Researcher: The target is a bacterial YdhG-like domain-containing protein: MSAPVVPADVVLALSRHPARVRKQLLDIRLTIFATASATGGVGPLTETLKWGEPAYLTEKTRSGTTIRLGISKLAPDKAAVFFNCRTNLVENFRAHFADTFDFEGNRALIVPASMPLEETPLALCLRMALTYHRRDNG

The starting antibody Fv, numbered sequentially along each chain, is: VH: QVQLVQSGAEVKKPGSSVKVSCKASGYFSIIGDMHWVRQAPGQGLEWMGIIKPANGQTYYNQRFKGRVTITADESTSTAYMELSSLRSEDTAVYYCARASIFSDALAYWGQGTLVTVSS VL: DIVMTQTPLSLSVTPGQPASISCRSSQSLLDSDGINLLHWYLQKPGQSPQLLIYKASDRQSGVPDRFSGSGSGTDFTLKISRVEAEDVGVYYCMQNLQKPPTFGQGTKLEIK

Modeller: Every structure here, and every gain, loss or lack of change, is computed rather than measured.

Researcher: The first mutant combines H:I30L and H:I101L. H:Ile30 rests against target Arg127, while H:Ile101 touches target Leu30 and Ala34 and hydrogen-bonds through its backbone to Glu118. What happens?

Modeller: It is a poorer predicted binder, so the start remains our template. H:Leu101 keeps those contacts and adds target Met1 and Thr31, but H:Leu30 has no steady partner. Losing the Arg127 contact may outweigh the gains, though the two mutations cannot be separated.

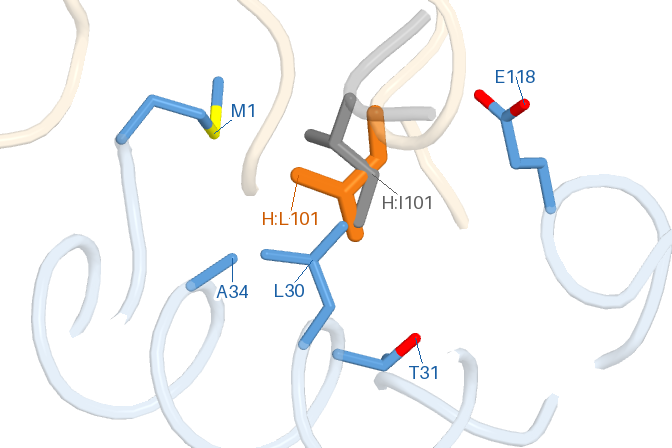
H:I101L beside target Met1, Leu30, Thr31, Ala34 and Glu118, with the old side chain gray, the new one orange and target residues blue. Throughout, dashed lines are the polar contacts of just the one model drawn; the text goes by what most predictions agree on, which may be fewer bonds.

Researcher: H:Ala54 sits against target Ala38. What does H:A54L do?

Modeller: It gives a far poorer predicted binder that cannot be placed reliably on the target. Alanine probably fits close to the end of this helix, leaving little room for leucine.

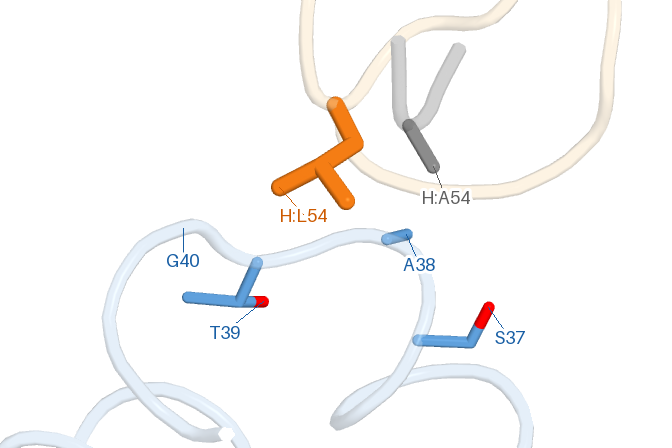
H:A54L with target Ser37, Ala38, Thr39 and Gly40.

Researcher: And H:Y27R, where the tyrosine lies against target Pro121?

Modeller: That mutant is a far poorer predicted binder, with no dependable binding arrangement. Aromatic rings stack well on proline, and a flexible, charged arginine is likely a weak substitute for that flat face.

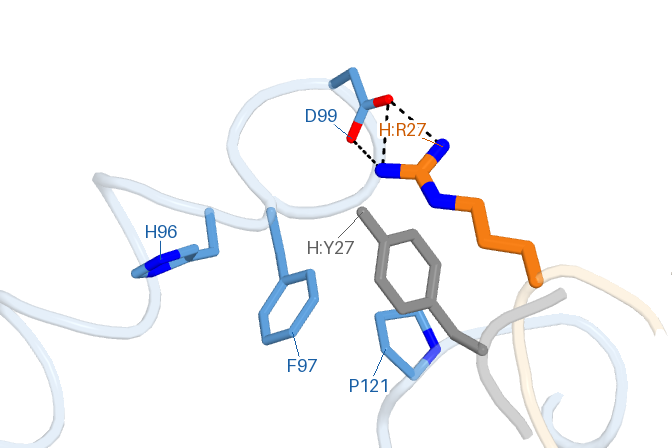
H:Y27R near target His96, Phe97, Asp99 and Pro121.

Researcher: H:Ser100 hydrogen-bonds to target Glu118. How does H:S100T fare?

Modeller: The result is a far poorer predicted binder whose placement is uncertain. Threonine retains the hydroxyl, so its extra methyl may crowd the site or turn the hydroxyl away from the carboxylate.

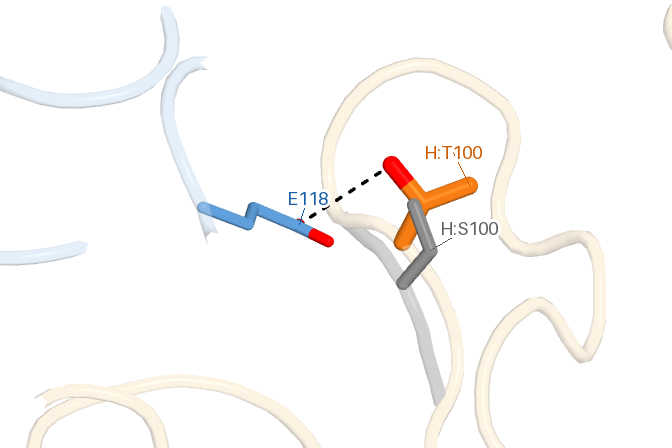
H:S100T beside target Glu118.

Researcher: H:Phe28 only grazes target Glu118 and Thr120. What about H:F28Y?

Modeller: This is a poorer predicted binder, and its geometry is too uncertain to read contacts from. The added hydroxyl might be awkward to accommodate, but the cause is unclear.

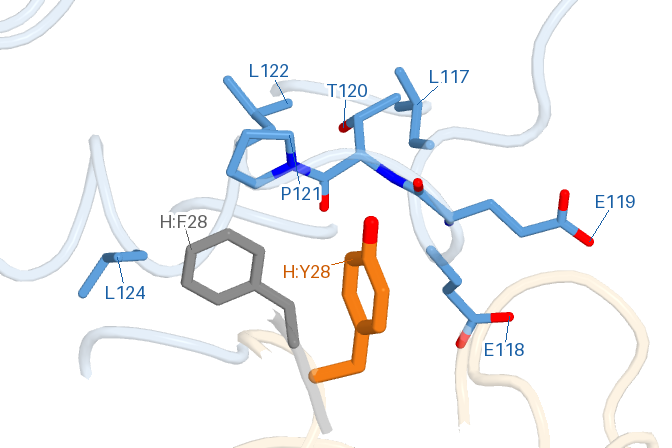
H:F28Y with target residues including Leu117, Glu118, Thr120 and Pro121.

Researcher: Suppose that phenylalanine changes by H:F28W, together with H:I30V at the Arg127 contact?

Modeller: The pair makes a far better predicted binder and becomes the template. H:Trp28 nestles against target Thr31, Leu117, Glu118 and Ala123 and hydrogen-bonds to the Thr120 backbone, while H:Val30 touches target Ala38. Elsewhere, H:Gln1 gains a backbone-to-backbone hydrogen bond with target Glu118, L:Ser61 bonds to target Glu119, and H:Ile31 leaves target Ala34. The large indole plausibly fills space between the helices while its NH anchors it, although this mutant alone cannot assign the credit.

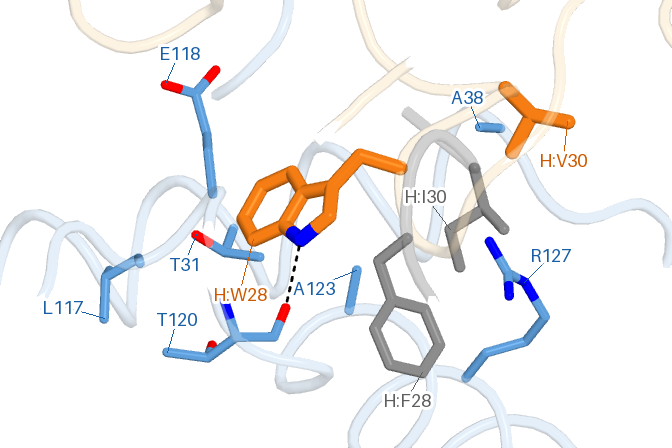
H:F28W and H:I30V among target Thr31, Ala38, Leu117, Glu118, Thr120, Ala123 and Arg127.

Researcher: With H:Val30 on target Ala38, what does the reversal H:V30I do?

Modeller: It yields a better predicted binder, which is carried forward as the template. H:Ile30 reaches both Ala38 and Arg127, probably thanks to its extra carbon. This template differs from the start only by H:F28W, which isolates tryptophan as the source of the earlier gain.

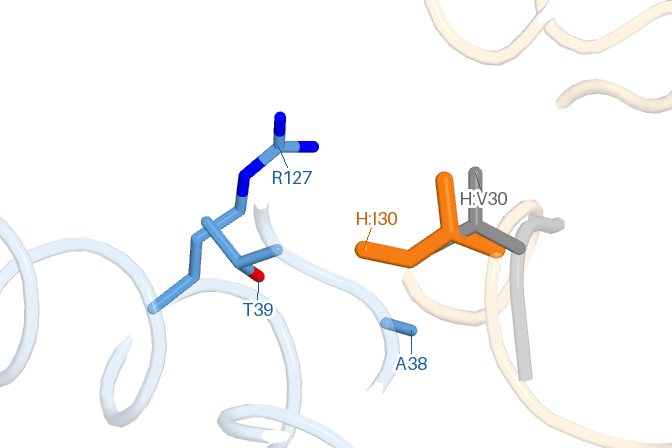
H:V30I with target Ala38, Thr39 and Arg127.

Researcher: Next come H:W28F and H:D104N. The tryptophan spans target Thr31, Leu117, Glu118 and Ala123 and bonds to Thr120, whereas H:Asp104 has no steady target contact.

Modeller: Together they make a poorer predicted binder. H:Phe28 merely brushes Glu118, the antibody shifts, and the hydrogen bonds from H:Gln1 and L:Ser61 disappear. H:Asn104 still has no partner, so loss of the indole is the likelier cause.

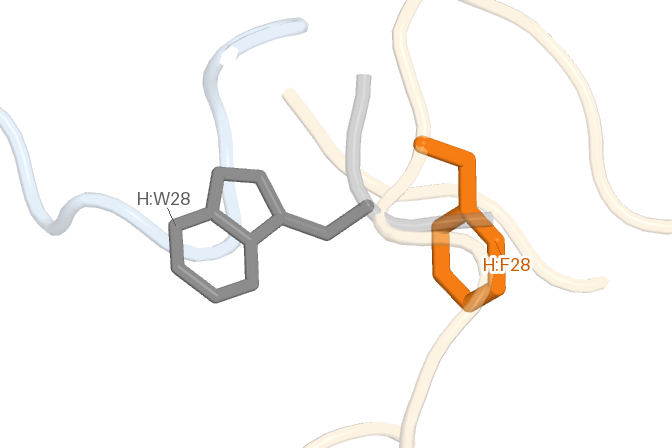
H:W28F, with the old binder laid onto the new pose and no target residue near enough to draw.

Researcher: What about H:W28S at that same site, plus H:Y108R? H:Tyr108 both leans on target Glu118 and hydrogen-bonds to it.

Modeller: A far poorer predicted binder results, with no trustworthy docking. Serine is probably too small to fill the tryptophan's space. Arginine could in principle pair with glutamate, but it does not rescue this combination, and its own effect is unknown.

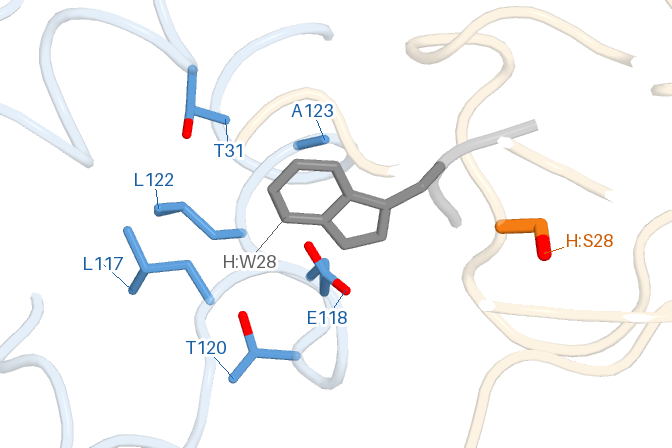
H:W28S among target Thr31, Leu117, Glu118, Thr120 and Ala123.

Researcher: Consider H:W28Y with H:I30L, replacing the indole bonded to target Thr120 and the isoleucine bridging target Ala38 and Arg127.

Modeller: This combination is a far poorer predicted binder. H:Tyr28 keeps tryptophan's packing partners but bonds to the backbone of target Leu117 instead. H:Leu30 hardly reaches Ala38, and the H:Gln1 and L:Ser61 hydrogen bonds are lost. Both mutants carrying H:Leu30 lose its Arg127 contact, suggesting that leucine branches in the wrong place for this surface.

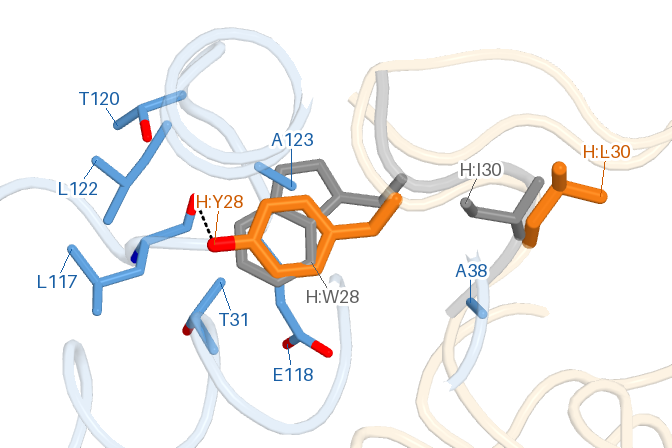
H:W28Y and H:I30L with target Thr31, Ala38, Leu117, Glu118, Thr120 and Ala123.

Researcher: And if H:W28Y, again replacing the Thr120-bonded indole, comes with L:D33E? L:Asp33 makes no lasting contact with the target.

Modeller: Compared with the template, it is a poorer predicted binder. H:Tyr28 again packs in the same place and bonds to the Leu117 backbone, while L:Glu33 stays unengaged. The H:Gln1 backbone bond goes, as does the contact of H:Ile30 with target Ala38. Tyrosine seems to seat the loop less well than tryptophan. The milder drop also hints that H:Leu30 added to the previous loss.

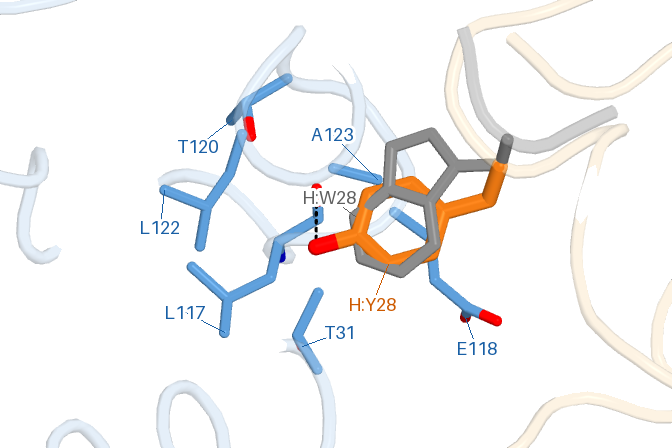
H:W28Y beside target Thr31, Leu117, Glu118, Thr120 and Ala123.

Researcher: H:Phe102 contacts target Asp27, Leu30, Leu117 and Glu118. What follows from H:F102S?

Modeller: The mutant is a far poorer predicted binder, and no reliable complex emerges. The ring probably covers a hydrophobic patch formed by the two leucines, which a small polar serine cannot do.

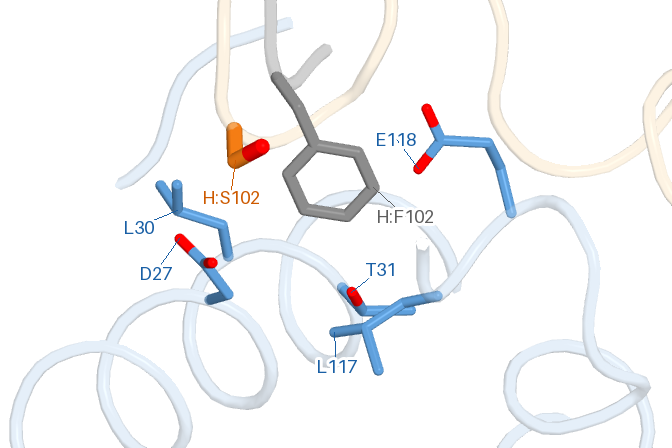
H:F102S with target Asp27, Leu30, Thr31, Leu117 and Glu118.

Researcher: Neither H:Leu106 nor L:Gln60 consistently touches the target. How do H:L106F and L:Q60A turn out?

Modeller: They produce a poorer predicted binder. Neither new residue engages the target, so the contacts do not explain the result. An indirect effect on loop support is possible.

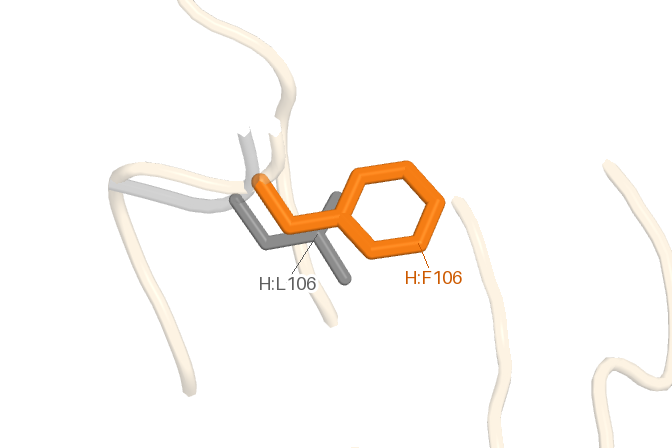
H:L106F, with no target residue close enough to show.

Researcher: What about H:D33K with L:S61G? H:Asp33 just skims target Met1, and L:Ser61 hydrogen-bonds to target Glu119.

Modeller: That is a far poorer predicted binder. Neither replacement holds a target contact, and the antibody moves. H:Tyr27 gains a hydrogen bond to target Thr100, but H:Trp28 loses target Thr31 and H:Gln1 loses its backbone bond. The charge reversal, the missing serine hydroxyl or both could be responsible.

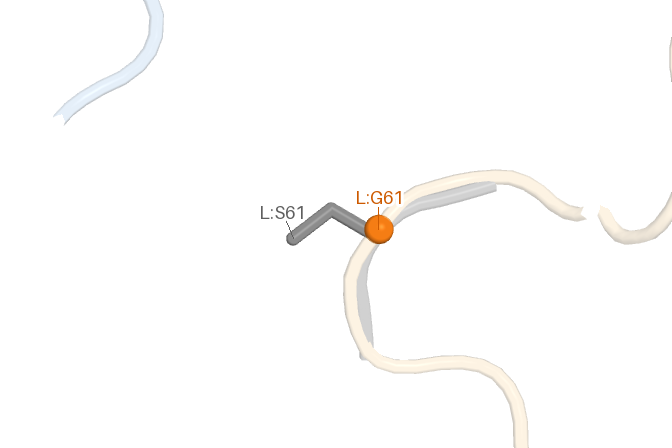
L:S61G, with the old binder overlaid on the new pose and no target residue within drawing range.

Researcher: How does L:S61Y alone affect that Glu119 partner?

Modeller: It leaves a poorer predicted binder. L:Tyr61 bonds to the backbone of target Ser114 and lies against Pro116, giving up Glu119. Meanwhile H:Trp28 loses target Ala123, H:Ile30 trades target Ala38 for Ala123, and the H:Gln1 backbone bond vanishes. The bulky ring apparently makes its new contacts at the expense of the fit elsewhere.

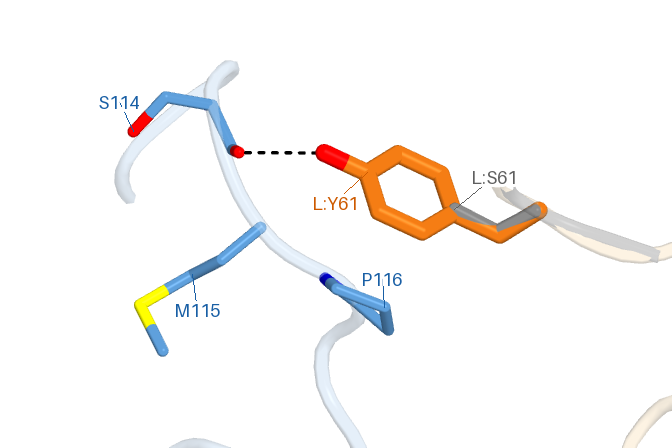
L:S61Y near target Ser114, Met115 and Pro116, with the old binder laid onto the new pose.

Researcher: And H:S100F, at the serine that hydrogen-bonds to target Glu118?

Modeller: It is a far poorer predicted binder, without a credible position on the target. Phenylalanine removes the hydroxyl and adds considerable bulk. Taken with the threonine result, this suggests a tight site suited to a very small hydrogen-bond donor.

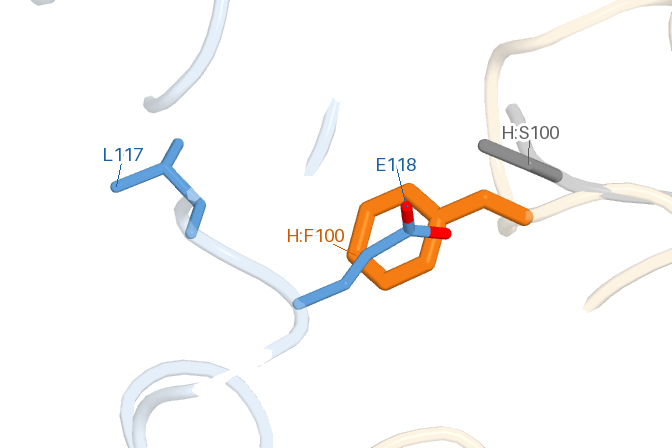
H:S100F beside target Leu117 and Glu118, with the mutant laid onto the template's pose.

Researcher: Which design comes out best overall?

Modeller: The one carrying H:F28W alone, with H:Ile30 restored. It is a far better predicted binder than the start, and its interface is modelled with moderate confidence. Its sequence is: VH: QVQLVQSGAEVKKPGSSVKVSCKASGYWSIIGDMHWVRQAPGQGLEWMGIIKPANGQTYYNQRFKGRVTITADESTSTAYMELSSLRSEDTAVYYCARASIFSDALAYWGQGTLVTVSS VL: DIVMTQTPLSLSVTPGQPASISCRSSQSLLDSDGINLLHWYLQKPGQSPQLLIYKASDRQSGVPDRFSGSGSGTDFTLKISRVEAEDVGVYYCMQNLQKPPTFGQGTKLEIK

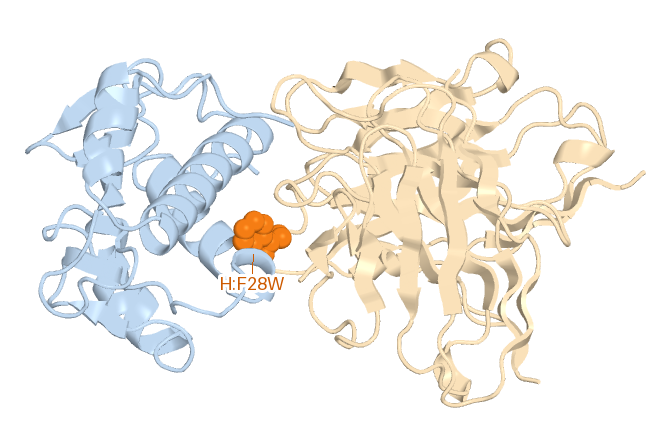
The whole final complex, with the target pale blue, the binder pale orange and the H:F28W side chain as orange spheres.

Researcher: What does this target want from a binder?

Modeller: The predictions favor heavy-chain aromatics set against the target's helices and the loop around Thr120. Tryptophan is preferred at H:28, where it combines broad packing with a bond to the Thr120 backbone. H:Tyr27 covers target Pro121 and Leu124, and H:Phe102 covers target Leu30 and Leu117. Isoleucines extend this surface, with H:Ile30 on target Ala38 and Arg127, and H:Ile101 on target Met1, Leu30 and Ala34.

They also favor hydroxyl donors for the target's neighboring glutamates: H:Ser100 and H:Tyr108 for Glu118, whose backbone also pairs with H:Gln1, and L:Ser61 for Glu119. The preferences at H:101 and H:108 are less certain, since neither changes alone.

They disfavor added bulk at H:54, H:100 and L:61, smaller residues at H:28, valine and probably leucine at H:30, and loss of the rings at H:27 or H:102. Even conservative mutations can lower predicted binding here, and new contacts seem to help only when the surrounding fit is preserved.